User: A tryptophan on a beta strand marks the binding site on this target, a DUF2314 domain-containing protein from an unclassified Caudoviricetes virus. The binder is a nanobody, numbered sequentially like the target, without an antibody scheme.

Target: MLRQKISFINGEEMNRLHPATFEIPSENFRRNVPDGAYVKVGLKKEGEMSERFWAKVTKSRVVDGNIRYEAEVSNDLVFYNYKFGDKIGFGPENVLGYTEN

Starting binder: QVQLVESGGGLVQAGGSLRLSCAASGSISNIFAMGWYRQAPGKQREVVATSFSGGSTYYADSVKGRFTISRDNDKNTVDLQMNNLKPEDTADYYCRALIEPSETKLKGYWGQGTQVTVSS

Backbone model:
Amino acid sequence: MLRQKISFINGEEMNRLHPATFEIPSENFRRNVPDGAYVKVGLKKEGEMSERFWAKVTKSRVVDGNIRYEAEVSNDLVFYNYKFGDKIGFGPENVLGYTEN
Amino acid sequence: QVQLVESGGGLVQAGGSLRLSCAASGSISNIFAMGWYRQAPGKQREVVATSFSGGSTYYADSVKGRFTISRDNDKNTVDLQMNNLKPEDTADYYCRALIEPSETKLKGYWGQGTQVTVSS
Repeated sequence: MLRQKISFINGEEMNRLHPATFEIPSENFRRNVPDGAYVKVGLKKEGEMSERFWAKVTKSRVVDGNIRYEAEVSNDLVFYNYKFGDKIGFGPENVLGYTEN
Repeated sequence: QVQLVESGGGLVQAGGSLRLSCAASGSISNIFAMGWYRQAPGKQREVVATSFSGGSTYYADSVKGRFTISRDNDKNTVDLQMNNLKPEDTADYYCRALIEPSETKLKGYWGQGTQVTVSS
């Protein structure tokens, strides 16, 4: 049985590789997401479809000099076994989208 | 553009009930969430209840068991049934809709607010 790792899409890396077609929120926004804000993140696994979804940021902290967000899944996912309310963690590099107003 | 109009606020005695209603109009497609926030004098605006497009709901701990959110997708309305009201529920209540115009963006819209006053 093959081990497969699920990881968050690195939007900073994808924007660097595809600057004209893979846009992400500004670094300032991605590093300063307020509690209660919805952000778009994505999951990927080698050989499988990726899936983007909304999550509500509930907490942020600095761990070893890096910003880490705690959030709650705010969509039901189709390809991955996460459901509404599940807790997840990610960094500014994983923030793919944002809420205006 | 989306417009939100609240109704149903007013003065009620503690232990009483009110039903708030919010109707959305305009270019309404891909509603991610509709819900209610409140702001008491001198306090920050806080979430009360949210109805998500997938059917899930959120309630603030202070209102669980007393308030019920419901949504009518045909009318694009969201209602908040408020039972066993307490003086601490006194606030301006605001409808909010989160519309998803693209895969990477949500747009938030706010209603004008409706006042709820709960007398002891």

How does the starting binder sit?

Reply: Every structure, gain, loss and tie here is a computational estimate rather than a measurement. The binder's CDR1 and CDR2 meet the target's aromatics Tyr38, Trp54 and Phe84, while CDR3 pairs with the target strand from Tyr98 to Glu100.

User: Do histidine in place of the binder's Phe32 and tyrosine in place of its Glu103 compromise binding?

Reply: Yes, severely, by prediction. In CDR1, histidine gains hydrogen bonding to target Ser74 but loses phenylalanine's contact with target Tyr38. In CDR3, Tyr103 keeps the backbone bond to target Lys40 and adds packing on target Arg52. Lost aromatic packing may outweigh these gains, though either change could be responsible.

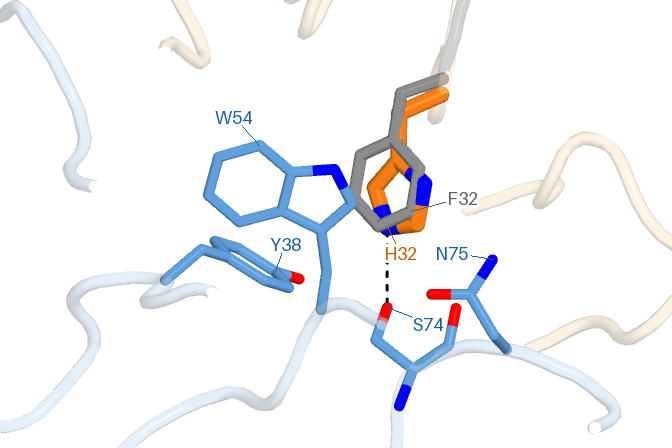
Histidine in place of Phe32, with the old side chain gray, the new one orange, and target Tyr38, Trp54 and Ser74 blue. In every panel, a dashed line is a polar contact in that particular model; only those that persist from model to model count as bonds in the text.

User: Evaluate leucine in place of Phe32 with tyrosine in place of Lys107: better, worse or equivalent?

Reply: A far worse predicted binder. Phe32 normally rests against target Tyr38, Trp54 and Ser74, while CDR3's Lys107 only grazes target Glu100. This candidate cannot be placed reliably, so losing the flat ring is only a suspected cause.

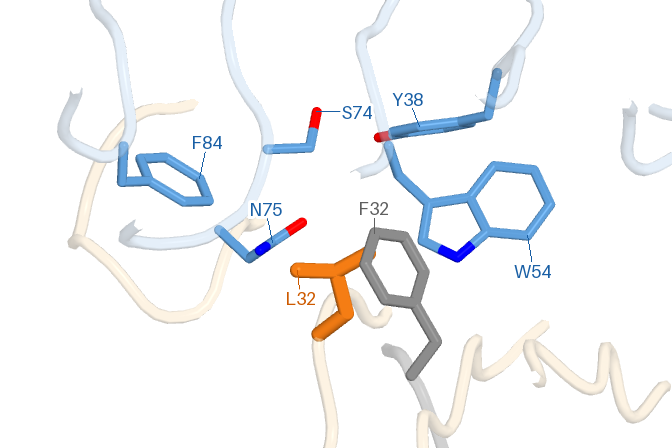
Leucine in place of Phe32, near target Tyr38, Trp54 and Ser74.

User: How does binding shift with tyrosine in place of Phe52 and histidine in place of Ser56?

Reply: Upward, in the prediction. Both CDR2 positions keep their packing and add hydrogen bonds: Tyr52 to target Tyr38, and His56 to target Asp76. Polar groups on rings seem to suit this partly aromatic surface. This candidate becomes the current lead.

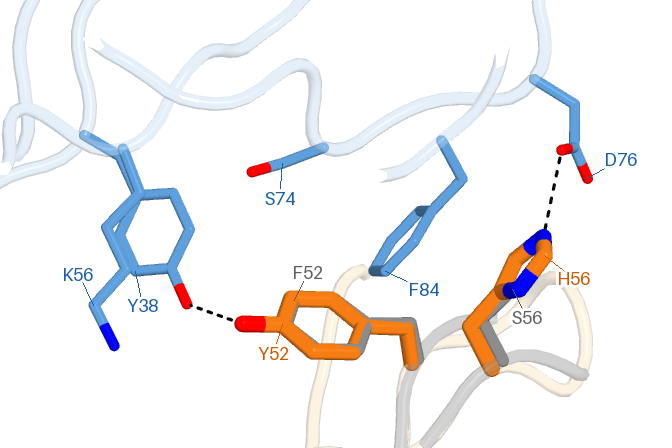
Tyrosine in place of Phe52 and histidine in place of Ser56, near target Tyr38, Asp76 and Phe84.

User: Do tyrosine in place of Thr104 and aspartate in place of Leu106 impair binding?

Reply: Yes, predicted binding is badly impaired. In the current lead, both CDR3 residues pair with the target's backbone, and Leu106 nestles against target Tyr38, Trp54 and Thr99. No dependable arrangement emerges for this candidate, plausibly because a charge is costly to bury there.

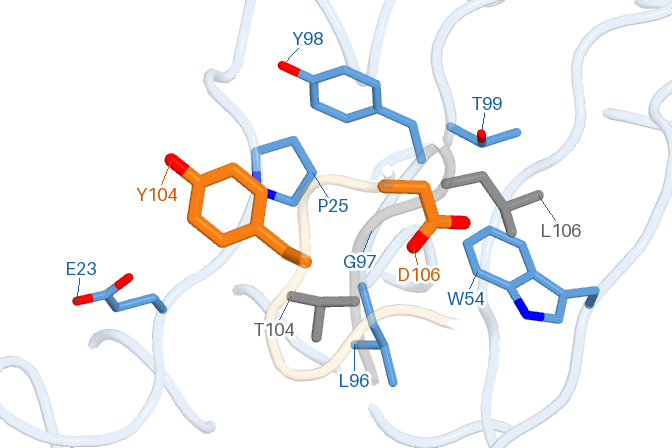
Tyrosine in place of Thr104 and aspartate in place of Leu106, near target Trp54, Tyr98 and Thr99.

User: Classify binding with phenylalanine in place of Tyr52 and arginine in place of Lys107: increased, decreased or unchanged?

Reply: About unchanged, as computed. Phe52 keeps the packing but loses the hydrogen bond to target Tyr38, while Arg107 turns a glancing contact into a salt bridge with target Glu100. These may cancel, or both may matter little. The current lead stays.

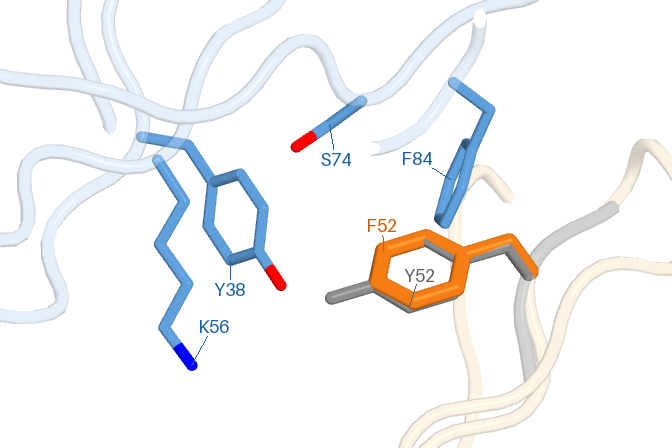
Phenylalanine in place of Tyr52, near target Tyr38 and Phe84.

User: What is the effect of tyrosine in place of Phe32 and arginine in place of Tyr52?

Reply: Negative, and strongly so in the prediction. Both original rings lean on target Tyr38, so adding a hydroxyl to one and replacing the other with a charged chain may disrupt that cluster. The candidate's placement is too uncertain to tell.

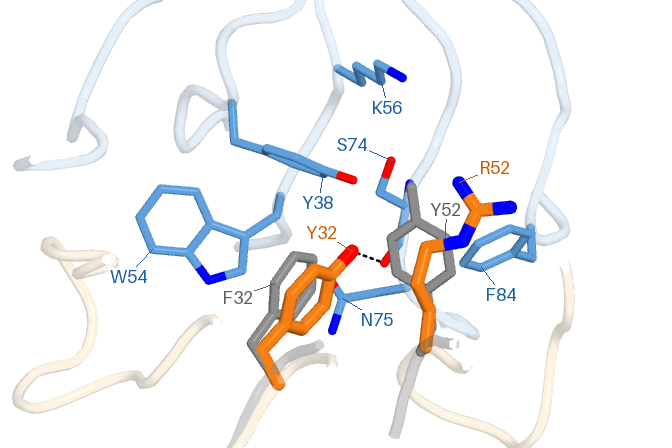
Tyrosine in place of Phe32 and arginine in place of Tyr52, near target Tyr38, Trp54 and Phe84.

User: Do methionine in place of Ala33 and glutamine in place of Tyr58 compromise binding?

Reply: No, they are a predicted improvement. Neither original residue touches the target consistently. Now CDR1's Met33 brushes target Tyr38, while CDR2's Gln58 hydrogen-bonds to target Lys56 and Glu72 and packs against target Phe84. An amide can partner both charges, though either change may supply the gain. Both enter the current lead.

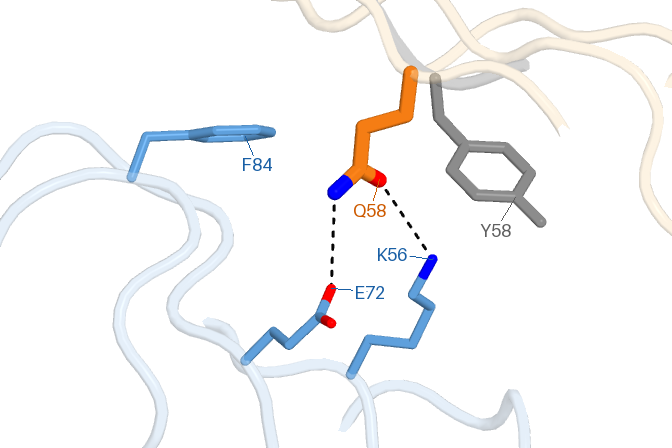
Glutamine in place of Tyr58, near target Lys56, Glu72 and Phe84.

User: Evaluate alanine in place of Leu98 with proline in place of Gly108.

Reply: A much worse binder, by prediction. In CDR3, alanine no longer reaches target Tyr38. Proline touches target Thr99 but loses glycine's backbone bonds to target Glu100 and Asn101. Lacking an amide hydrogen, it probably frays the strand pairing.

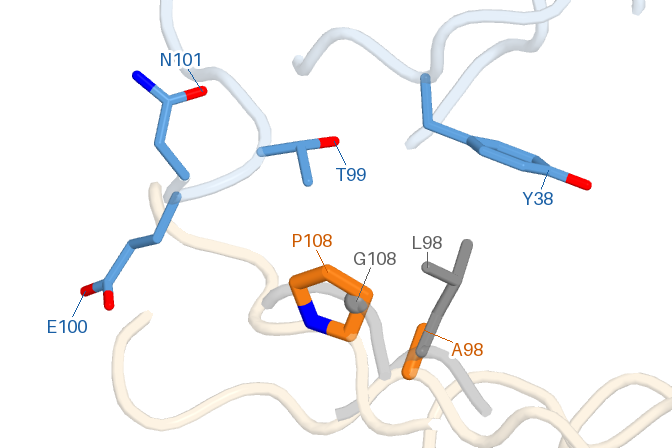
Alanine in place of Leu98 and proline in place of Gly108, near target Tyr38, Thr99 and Glu100.

User: How does binding shift with asparagine in place of Gln58 and methionine in place of Leu98?

Reply: It is expected to shift downward. The shorter asparagine still touches target Phe84 but misses target Lys56 and Glu72. Methionine keeps contact with target Tyr38 and adds target Thr99. The lost hydrogen bonds or methionine's greater flexibility could be the cost.

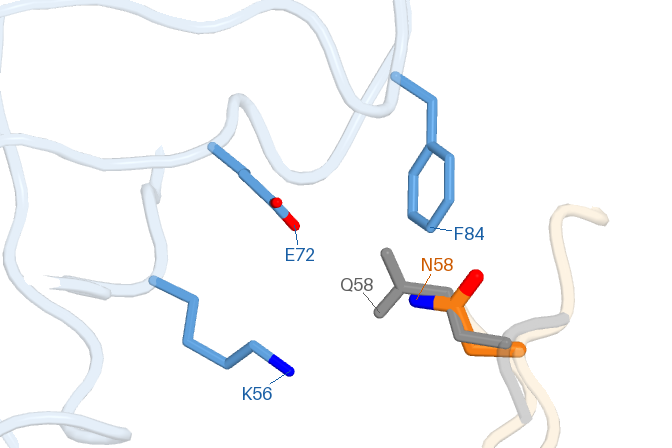
Asparagine in place of Gln58, near target Lys56, Glu72 and Phe84.

User: Do phenylalanine in place of Tyr52 and serine in place of Arg96 impair binding?

Reply: Yes, modelled binding is impaired. The hydrogen bond to target Tyr38 goes, as does the one from CDR3's Arg96 to the backbone of target Asn101. The binder's Gln58 also loses its hydrogen bonds, suggesting a wider disturbance.

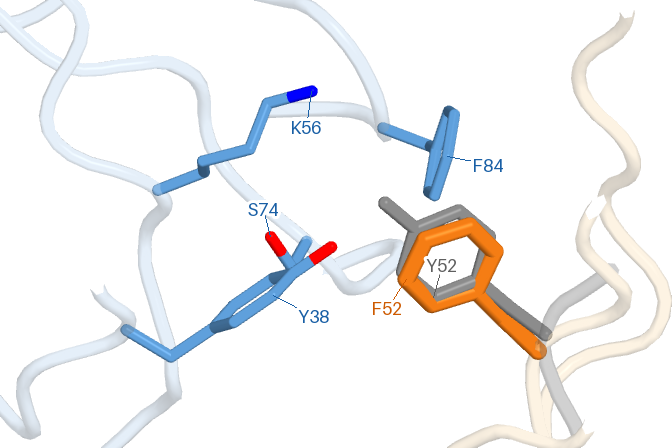
Phenylalanine in place of Tyr52, near target Tyr38 and Phe84.

User: Classify the effect of aspartate in place of Tyr52 with glutamine in place of Glu103.

Reply: Predicted binding is greatly decreased. Aspartate still touches target Phe84 but abandons target Tyr38, whereas Gln103 preserves the backbone bond to target Lys40. Trading a ring for a small charged group between aromatics is the likelier cause.

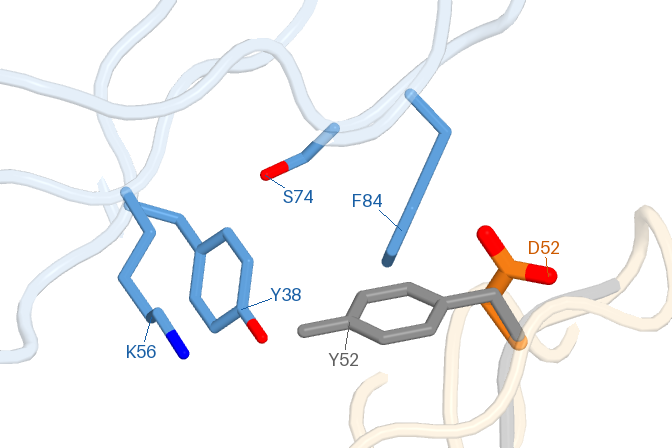
Aspartate in place of Tyr52, near target Tyr38 and Phe84.

User: What is the effect of threonine in place of Arg96 and leucine in place of Thr104?

Reply: Strongly negative, as modelled. Threonine falls short of target Asn101, and the binder's Gln58 loses its bond to target Glu72. Leu104 keeps the backbone pairing with target Tyr98. Arginine's reach may matter, but the contacts do not fully explain so large a drop.

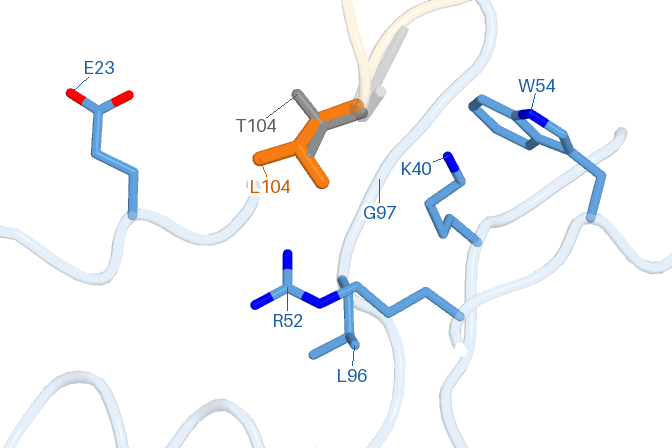
Leucine in place of Thr104, near target Lys40, Leu96 and Gly97.

User: Do phenylalanine in place of Tyr52 and valine in place of Leu98 compromise binding?

Reply: Yes, the prediction is weaker. Target Tyr38 loses both the hydroxyl's hydrogen bond and leucine's packing, which the shorter valine does not replace. The binder's Phe32 also slips off target Ser74.

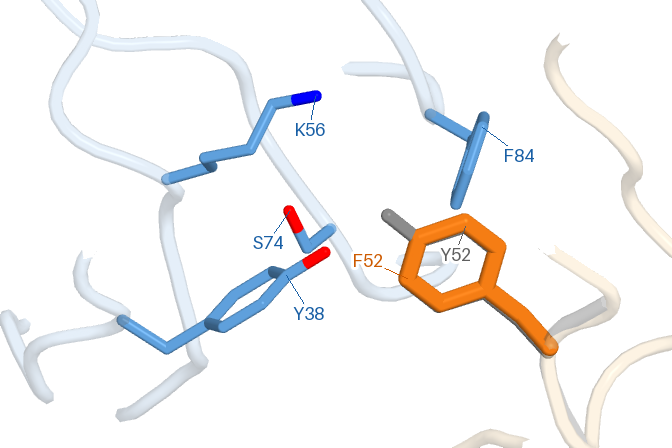
Phenylalanine in place of Tyr52, near target Tyr38 and Phe84.

User: Evaluate isoleucine in place of Leu106 with proline in place of Gly108.

Reply: A far worse computed binder. Isoleucine reproduces leucine's contacts. Proline packs along the target's end but again forfeits backbone bonding there, and the binder's Arg96 releases target Asn101. That points toward proline, without clearing isoleucine.

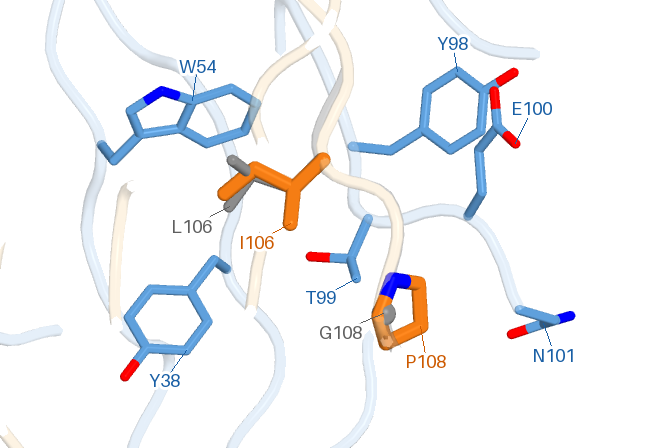
Isoleucine in place of Leu106 and proline in place of Gly108, near target Trp54, Glu100 and Asn101.

User: How does binding shift with tyrosine in place of Gln58 and valine in place of Pro101?

Reply: Upward, by prediction. The restored Tyr58 gives up glutamine's hydrogen bonds and packing, merely skimming target Lys56. Neither proline nor valine at binder position 101 makes lasting contact. The contacts do not explain the gain, though valine might let CDR3 settle more comfortably. This becomes the current lead.

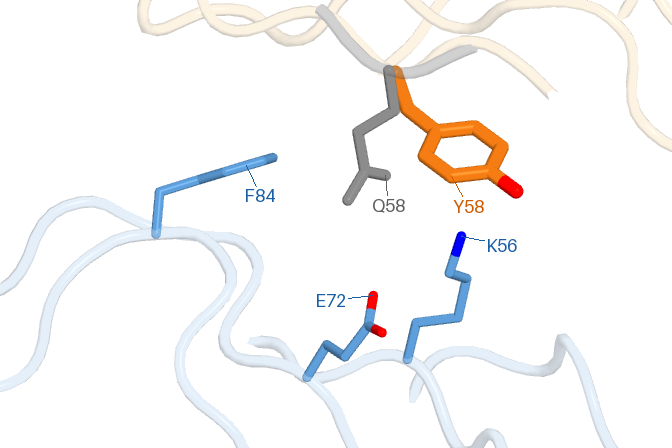
Tyrosine in place of Gln58, near target Lys56, Glu72 and Phe84.

User: Do isoleucine in place of Tyr52 and arginine in place of Lys107 impair binding?

Reply: Yes, predicted binding suffers. Isoleucine packs against target Tyr38 and Phe84 without tyrosine's hydrogen bond, while Arg107 again forms a salt bridge with target Glu100. Phenylalanine with the same arginine holds level against an earlier lead, suggesting that the ring itself helps.

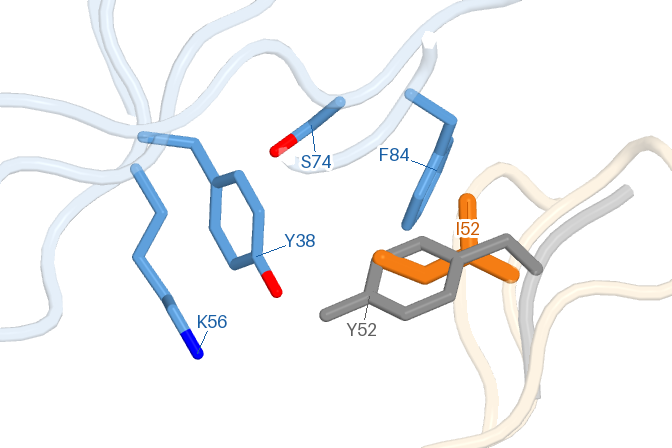
Isoleucine in place of Tyr52, near target Tyr38 and Phe84.

User: Which design is best overall, and what does this target want?

Reply: The best carries Met33, Tyr52, His56 and Val101, with Tyr58 restored. Its modelled interface is confident, and it is predicted to bind far better than the start.

Final binder: QVQLVESGGGLVQAGGSLRLSCAASGSISNIFMMGWYRQAPGKQREVVATSYSGGHTYYADSVKGRFTISRDNDKNTVDLQMNNLKPEDTADYYCRALIEVSETKLKGYWGQGTQVTVSS

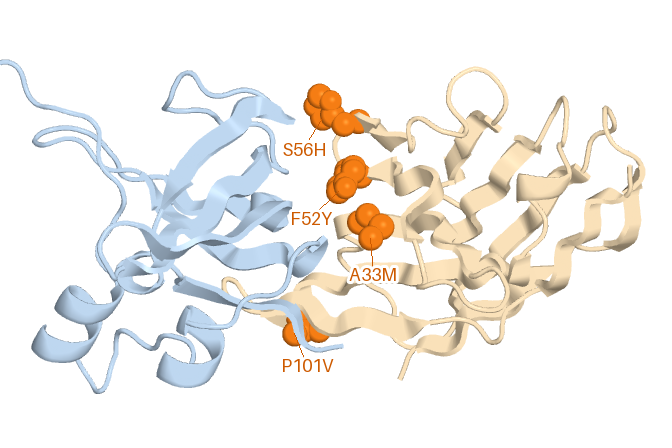
The final complex, with the target pale blue, the binder pale orange and side chains differing from the start as orange spheres.

The predictions favor covering target Tyr38, Trp54 and Phe84 with rings at binder positions 32 and 52 and leucines at 98 and 106. Tyr52 and His56 add hydrogen bonds to that packing. Binder position 58 can be tyrosine or glutamine, depending perhaps on the accompanying changes.

They also favor keeping CDR3's Thr104, Leu106 and Gly108 paired with the target strand, and its long Arg96 reaching the target's end. The binder's Glu100 and Lys105, never varied, form salt bridges with target Lys40 and Glu100 respectively.

The predictions argue against charges at binder positions 52 and 106, short side chains at 96 and 98, proline at 108, and replacing Phe32. Because changes come in pairs, each of these preferences remains an inference.